A tryptophan on one of the target's strands sat in the middle of this site, touched by both the helix and the last strand of a 76-residue minibinder. The target was a prolyl oligopeptidase family serine peptidase from Actinomycetes, possibly just one domain of it. All structures and binding outcomes here are predictions, with no measurements behind them.

Target sequence: MLASVRSLGFVDPGRIGLVGMSMGGVVAGIVAAEEPGIGALCLWSPAAVAPFEIGGGHLKGRSPAAEIEEKGYFDADGHRMSPALVEDIAGLDVYGRSAPYRGPVHILHGDKDDIAPPAYVRRYLDHYDGNAELEIAEGADHAWGTVPHRTTLHQSTLRFLRRHLQS

Starting binder: SSFYSKEELKAFKRLFRELVQLELDEDGIDEEVPFDDDAEENVYTDEENGVEVVETNDGVAWVSVKGILIIMLPGL

This is the structural model for those sequences.
């Protein structure tokens, strides 16, 4: 994942907006805290639940430990996760590693998100220092499956990014 | 190896492409960026309007308009 952000070193500081969806949202929060030059951060349905569910023996209502014991891997949405990868995610301190980011943060999340329940996303607000806003979209799911919800997502995101990157 | 399902990558690309078109519309740029689903990478440049769009088949995508860069990260 971190290698996928290889272009960050070639842009002017302060005029970069970073948007991350699901686990990309978790990664984006950490990258923003660790890399200079991220002027605004937007999280779409961040999958902050994953470290807690994996650490508690569940992911999306399934038990990674039980599947690994039976099969030698955990199948996450068609991808085999090794025991080592499962352990790396379970140890990931998503909120603590994201918290040092002091730029503006906007988090968009659906109240019908059954994959990443909103309760885990609200904890971002407790760890950031007043620099984060959470926008709950009524009726939206994890993938923003309807045109009206995607319209809200995009308009809110661009309004936020324009507010913070053009000045 | 990839950490993304084909369904997740498809949803990510749809979201990114929609964001790009809204950004161009908001800047008054009357263009439609062509995306080729069969390409390993899509690159679009319009120097006159200060536009660059890159979409990689493995996840990371970005759009730059007039010096402001938006980078979008997909799922795991």
């Amino acid at each position: 994942m971190l290698a996928s952000v290889r272009s960050l070193g070639f842009v002017d500081p302060g005029r970069i907006g970073l948007v991350g969806m699901s686990m990309g949202g978790v990664v984006a929060g950490i990258v923003a805290a660790e890399e200079p030059g991220i002027g605004a951060l937007c999280l779409w349905s961040p999958a902050a639940v994953a470290p807690f569910e994996i650490g508690g023996g569940h992911l999306k209502g399934r038990s990674p430990a039980a599947e690994i014991e039976e099969k030698g891997y955990f199948d996450a949405d068609g991808h085999r996760m090794s025991p080592a990868l499962v352990e790396d995610i379970a140890g990931l301190d998503v909120y603590g590693r994201s918290a040092p980011y002091r730029g503006p943060v906007h988090i968009l999340h659906g109240d019908k998100d059954d994959i990443a329940p909103p309760a885990y996303v609200r904890r971002y607000l407790d760890h950031y220092d007043g620099n984060a806003e959470l926008e709950i979209a009524e009726g939206a799911d994890h993938a923003w499956g309807t045109v009206p919800h995607r319209t809200t997502l995009h308009q809110s995101t661009l309004r936020f990014l324009r507010r913070h990157l053009q000045s | 190896s990839s950490f993304y399902s084909k369904e997740e990558l498809k949803a990510f690309k749809r979201l990114f492409r929609e964001l790009v078109q809204l950004e161009l519309d908001e800047d008054g740029i009357d263009e439609e960026v062509p995306f080729d689903d069969d390409a390993e990478e899509n690159v679009y440049t319009d120097e006159e309007n200060g536009v660059e769009v890159v979409e990689t088949n493995d996840g990371v995508a970005w759009v730059s308009v007039k010096g402001i860069l938006i980078i979008m990260l997909p799922g795991l």

That tryptophan was the target's Trp44. The binder's last strand paired with the target's backbone from Arg15 to Met21, while its helix lay along the target helix running from Arg150 to Arg162. Every swap below was in the binder, and each variant was made from, and compared with, the running best, initially the starting design.

The first variant was p.Leu22Asn + p.Ile68Val. Helix residue Leu22 had rested against the target's His154, Gln155 and Leu158, and strand residue Ile68 against target Arg15, Leu165 and Gln166. The modelled interface deteriorated sharply. Asn22 only grazed the target helix and Val68 kept just target Leu165, so both swaps probably cost hydrophobic packing.

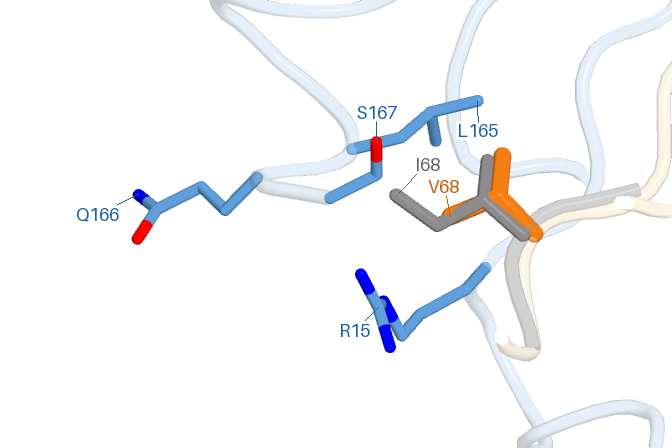
The p.Ile68Val swap, old side chain gray and new orange, with target Arg15, Leu165 and Gln166 in blue. The close-ups each come from a single predicted structure, whose polar contacts are dashed; the discussion ignores those that don't recur across predictions.

In p.Glu8Asp + p.Leu15Val, both on the helix, Glu8 had been near the target's like-charged Asp77, and Leu15 had nestled among target Met21, Trp44, Arg150 and His154. This scored below the running best. Asp8 made no lasting contact and Val15 reached only Trp44, suggesting that lost packing outweighed any relief from repulsion.

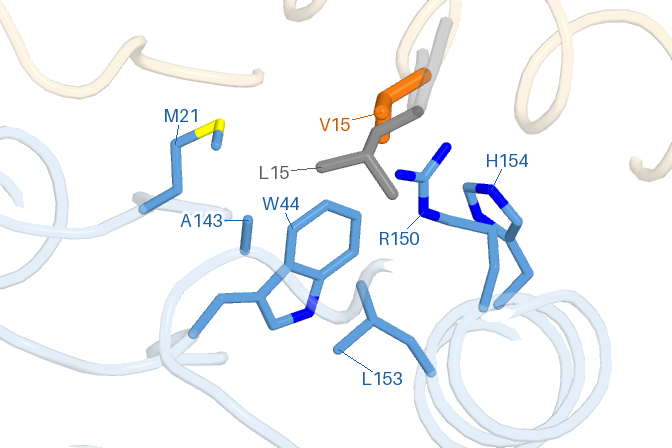
The p.Leu15Val swap among target Met21, Trp44, Arg150 and His154.

Next came p.Tyr4Phe + p.Leu19Ile. Tyr4, in the N-terminal loop, had made a backbone hydrogen bond to target His79, and helix residue Leu19 had touched target Leu158. The pair was predicted to be strongly deleterious. The binder could not be placed reliably, leaving no contacts to interpret, though β-branched isoleucine generally suits helices less well than leucine.

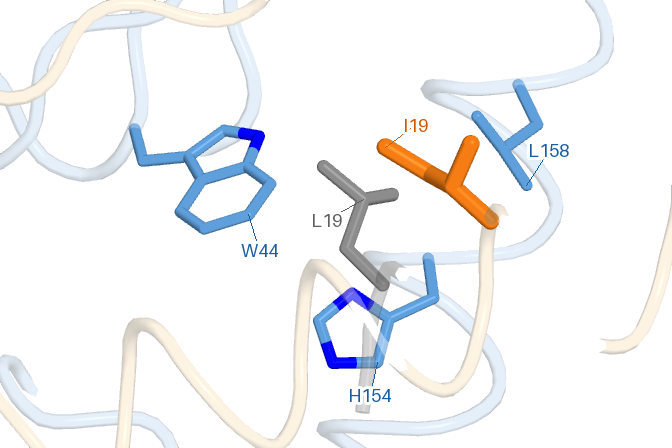
The p.Leu19Ile swap, overlaid on the earlier pose, near target Trp44, His154 and Leu158.

With p.Glu18Gln + p.Leu69Val, the helix gave up a glutamate that had salt-bridged target Arg150 and hydrogen-bonded target His154, and the strand a leucine lying against target Val11 and Ile16. It was far inferior by the score. No trustworthy binding mode emerged; losing the charge was a plausible but unisolated cause.

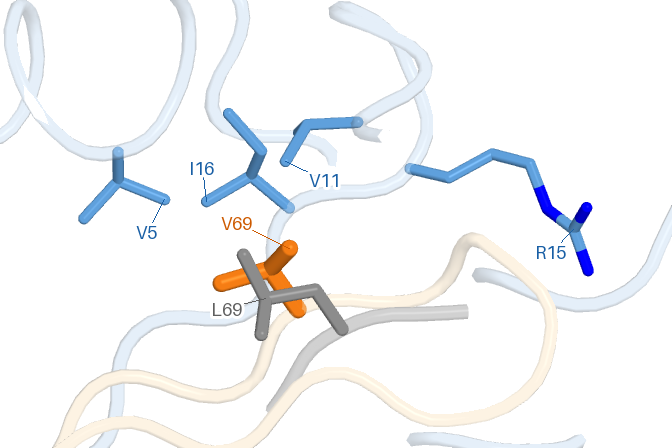
The p.Leu69Val swap beside target Val11, Arg15 and Ile16.

Variant p.Tyr4Phe + p.Pro74Lys changed two loop residues whose backbones had bonded to the target's His79 and Gly24, respectively. It was expected to reduce affinity greatly. Both bonds disappeared and the binder shifted, with Lys74 leaning on target Met21. Either swap could have caused the movement.

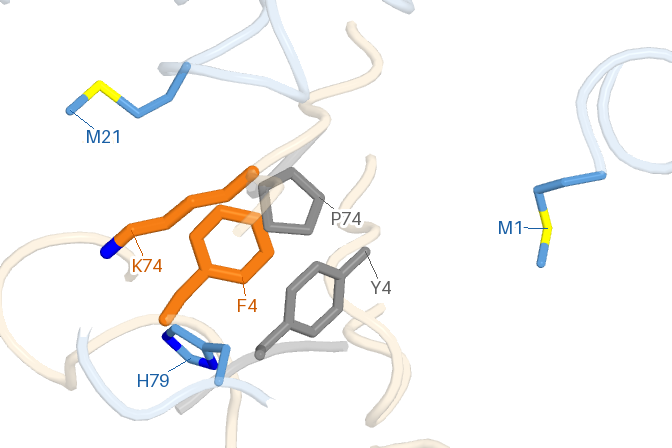
The p.Pro74Lys and p.Tyr4Phe swaps with target Met1, Met21 and His79.

In p.Ser5Thr + p.Leu22Pro, loop residue Ser5 had bonded through its backbone to target His79, while Leu22 had lain on the target helix. The variant scored far below the running best and had no dependable placement. Proline lacks the amide hydrogen a helix needs, making it the likelier culprit.

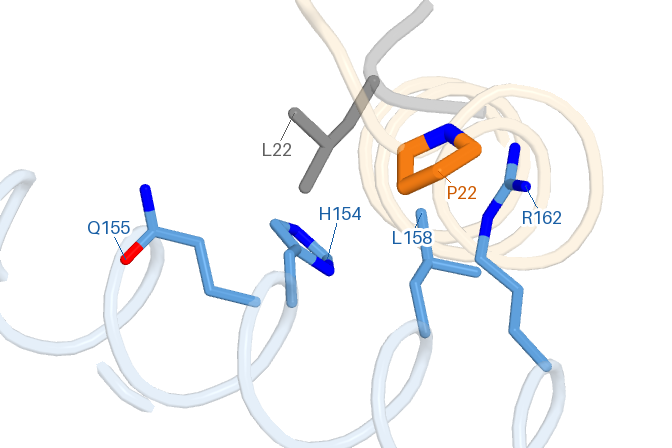
The p.Leu22Pro swap, overlaid on the earlier pose, facing target His154, Gln155 and Leu158.

For p.Ser2Gly + p.Ile71Thr, Ser2 had merely brushed target His79, whereas strand residue Ile71 had contacted target Leu8, Ile16 and Leu18. The modelled interface deteriorated. Thr71 preserved the strand pairing but packed only against target Leu18. A small polar side chain probably suited this greasy patch poorly, despite new contacts elsewhere with target Phe10.

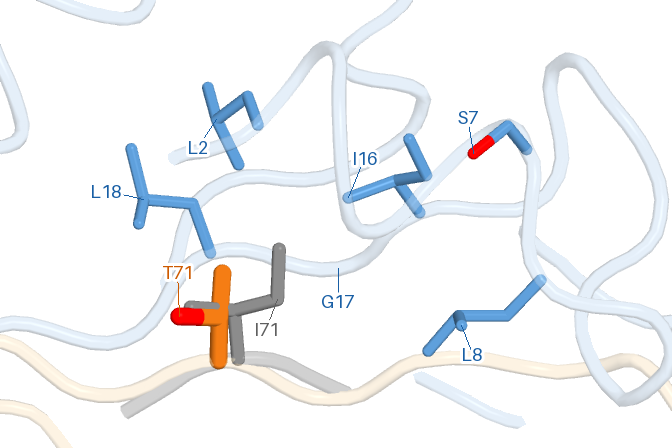
The p.Ile71Thr swap near target Leu8, Ile16 and Leu18.

Then came p.Glu26Gln + p.Ser64Lys. Glu26, on the helix, had hardly reached target Arg162, and Ser64, on the third strand, had no regular partner. This was predicted to be beneficial and became the running best. Gln26 settled against target Leu158 and Arg162, with a backbone hydrogen bond to the latter, and Lys64 met target Val11. Binder Glu8 also gained a hydrogen bond to target His79. The wider footprint probably helped, although the credit could not be divided.

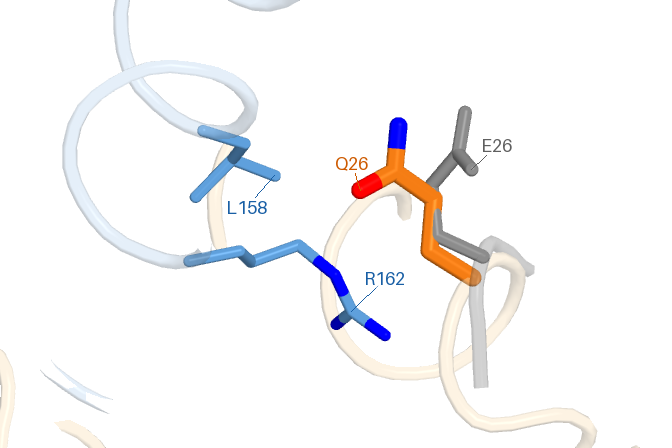
The p.Glu26Gln swap with target Leu158 and Arg162.

On that background, p.Leu19Gln + p.Asp27Glu altered two helix residues: Leu19, now touching target His154 and Leu158, and Asp27, salt-bridged to target Arg162. The prediction was neutral, and neither swap was kept. Gln19 hydrogen-bonded to His154, perhaps offsetting lost hydrophobic contact, while Glu27 retained the bridge and bonded to target Gln166.

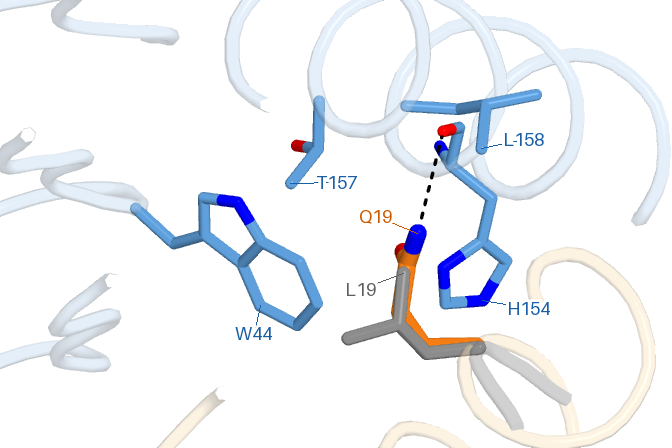
The p.Leu19Gln swap near target His154, Thr157 and Leu158.

Variant p.Leu69Phe + p.Ile71Leu addressed the pairing strand, where Leu69 had touched target Leu8, Val11 and Ile16, and Ile71 target Ile16 and Leu18. By the score it was markedly inferior. The backbone bonds survived, but Phe69 reached target Val5, Leu71 traded Ile16 for target Met1, and binder Gln26 lost its packing. Shape apparently mattered as well as hydrophobicity.

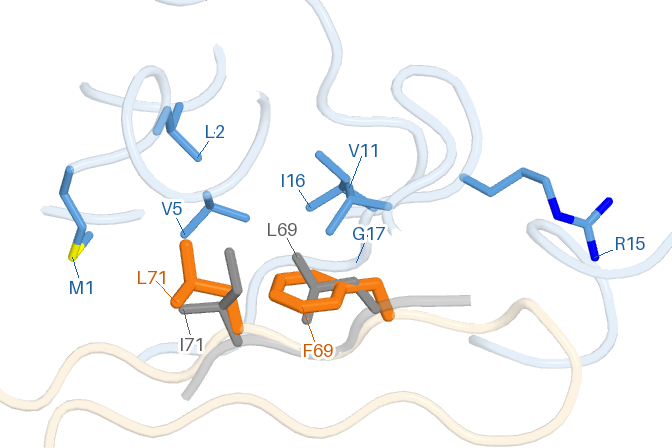
The p.Leu69Phe and p.Ile71Leu swaps among target Met1, Val5, Val11 and Ile16.

In p.Glu23Asp + p.Met72Val, helix residue Glu23 had formed a salt bridge with target Arg162, and strand residue Met72 had lain against target Val19 and Trp44. A large reduction in affinity was expected. Asp23 lost the bridge and Val72 only skimmed Val19, so both side chains seemed too short.

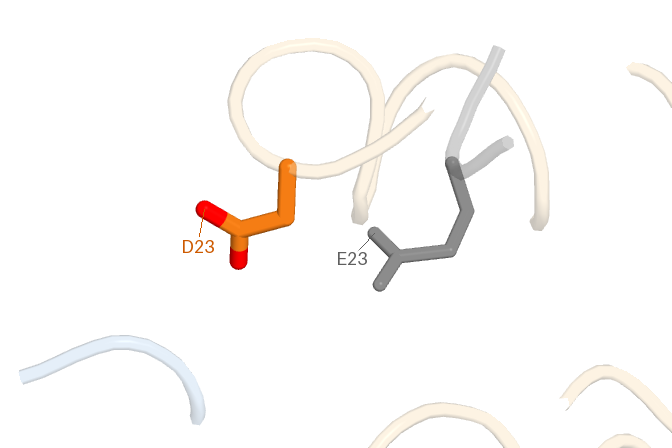
The p.Glu23Asp swap, with the old binder overlaid on the new pose and no target residue near enough to draw.

Variant p.Leu15Glu + p.Leu76Val replaced the helix leucine beside target Trp44 and the terminal leucine resting on target Met23. It scored below the running best. Glu15 kept Trp44 and bonded to target Arg150 and His154, but left target Met21, while binder Glu18 lost its own His154 bond and Val76 disengaged. The two glutamates may have competed for one partner.

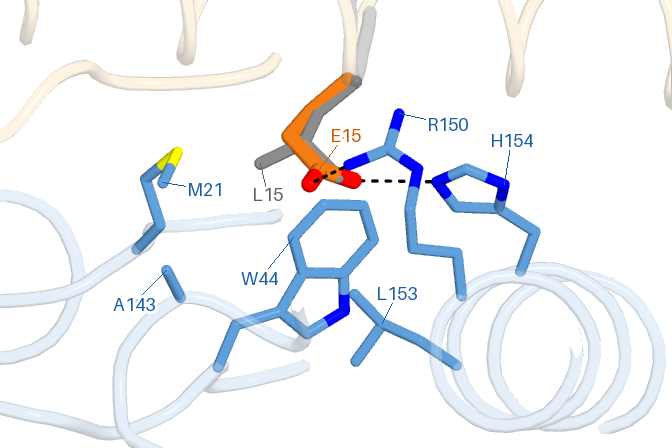
The p.Leu15Glu swap with target Trp44, Arg150 and His154.

With p.Glu8Gln + p.Glu18His, two helix acids were exchanged: Glu8 had bonded to target His79, and Glu18 to target Arg150 and His154. Here the modelled interface deteriorated severely. Gln8 lost its hold, and His18 kept the His154 bond without the salt bridge, suggesting that hydrogen bonding could not substitute for charge.

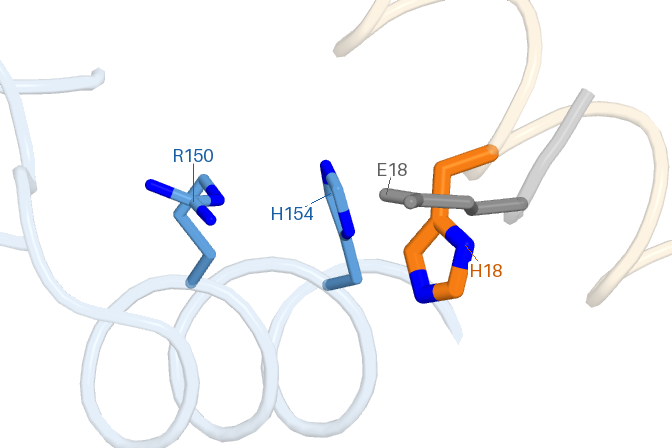
The p.Glu18His swap beside target Arg150 and His154.

In p.Asp27Tyr + p.Val60Met, Asp27 had paired with target Arg162, and third-strand Val60 had touched target Met1. The variant scored level with the running best, which stayed. Tyr27 hydrogen-bonded to target Gln166, and Met60 made only glancing contact. Binder Gln26 gained a hydrogen bond to Arg162, possibly covering for the missing bridge.

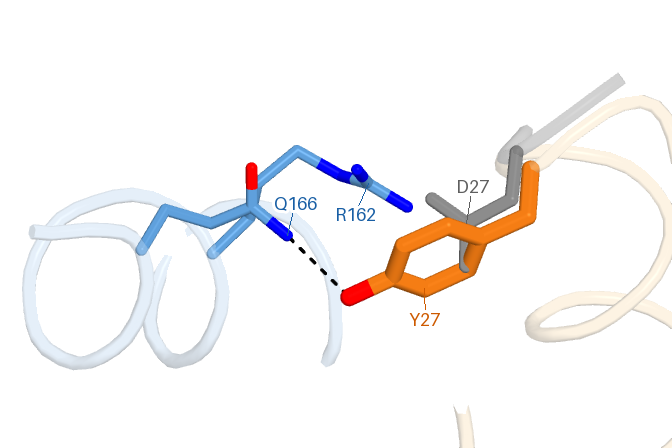
The p.Asp27Tyr swap with target Arg162 and Gln166.

Next was p.Gly59Arg + p.Leu69Lys. Loop residue Gly59 had just brushed target Met1, while Leu69 had sat against target Leu8, Val11 and Ile16. The pair was predicted to be neutral and was not carried forward. Arg59 grazed target Ser4, and Lys69 lost the packing but kept its backbone bonds to target Arg15 and Gly17, which may have mattered more here.

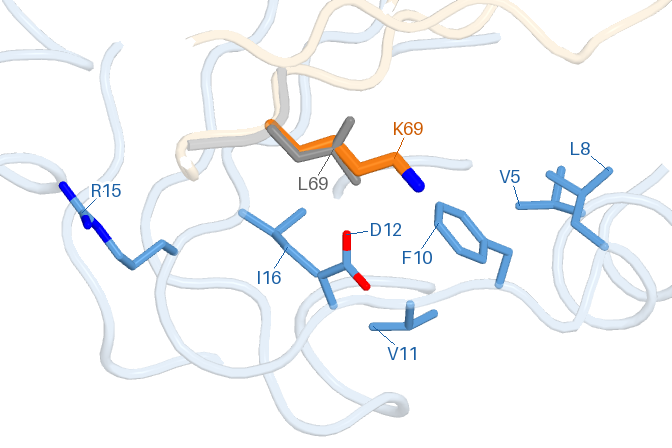
The p.Leu69Lys swap near target Leu8, Val11, Arg15 and Ile16.

Variant p.Glu52Tyr + p.Pro74Leu changed a second-strand residue with no stable target contact and the proline backbone-bonded to target Gly24. The modelled interface improved, making this the running best. Tyr52 remained unengaged, while Leu74 kept the bond and packed against target Met21, as did binder Phe12. Lys74 had also reached Met21 but without the bond, so having both probably helped, though an indirect effect of Tyr52 remained possible.

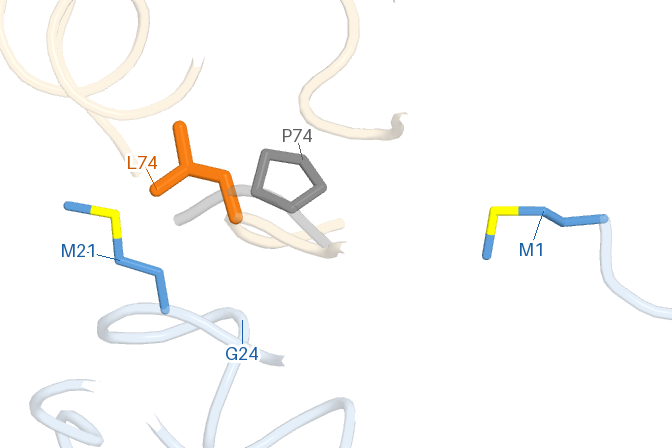
The p.Pro74Leu swap with target Met1, Met21 and Gly24.

From there, p.Glu18Asn + p.Leu73Gln replaced the acid bridging to target Arg150 and a strand leucine touching target Leu18 and Ala28. It was predicted to be highly deleterious. Asn18 merely rested on target His154, and Gln73 kept its backbone bonds but lay against target Gly24 and Val27. Lost charge pairing and a polar group in hydrophobic surroundings could both have contributed.

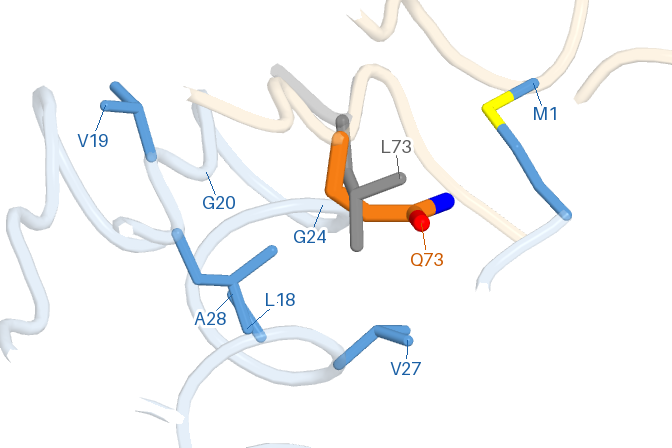
The p.Leu73Gln swap among target Leu18, Gly24, Val27 and Ala28.

In p.Ser1His + p.Ile68Thr, Ser1 had been free of the target, and Ile68 had contacted target Arg15, Leu165 and Gln166. The result was inferior by the score. His1 stayed free, while Thr68 hydrogen-bonded to Arg15 and packed only against Leu165. That bond apparently did not repay the lost nonpolar contact.

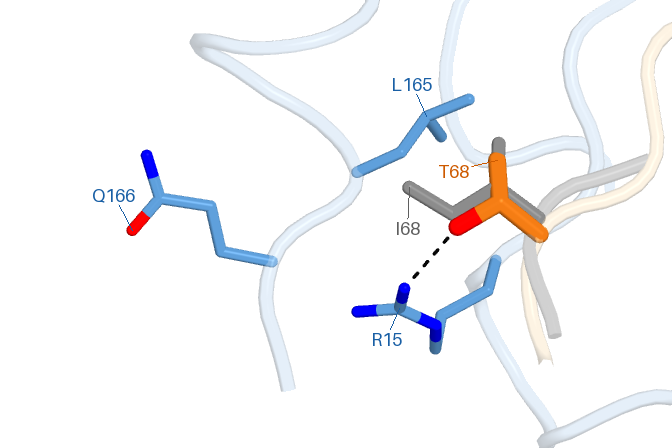
The p.Ile68Thr swap beside target Arg15, Leu165 and Gln166.

The best design overall carried p.Glu26Gln + p.Glu52Tyr + p.Ser64Lys + p.Pro74Leu. It scored far above the start, with a confidently predicted interface.

Final binder: SSFYSKEELKAFKRLFRELVQLELDQDGIDEEVPFDDDAEENVYTDEENGVYVVETNDGVAWVKVKGILIIMLLGL

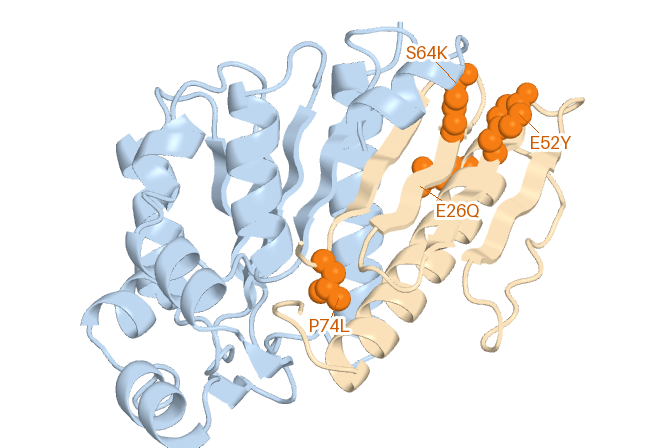
The final complex, target pale blue and binder pale orange, with side chains that differ from the start as orange spheres.

Because swaps always came in pairs, rules for single positions are inferences. The predictions favored a binder strand paired with the target's backbone through positions 69, 71 and 73, carrying well-fitted hydrophobic side chains at Ile68, Ile71, Met72 and Leu73. On the binder's helix, they favored Leu15 against target Trp44, Leu22 against target Leu158, and acids long enough to reach the target's arginines: Glu18 for Arg150 and Glu23 for Arg162. At the edges, the gains came with Gln26 beside target Arg162, Lys64 near target Phe10 and Val11, and Leu74 covering target Met21 while keeping its backbone bond.

Binder positions 19, 27 and 69 looked more forgiving, accepting glutamine, glutamate or tyrosine, and lysine, respectively, although variants containing Ile19, Val69 or Phe69 fared badly. The predictions argued against shortening the main hydrophobic side chains or making them polar, neutralizing binder Glu18, shortening binder Glu23, and putting proline into the helix.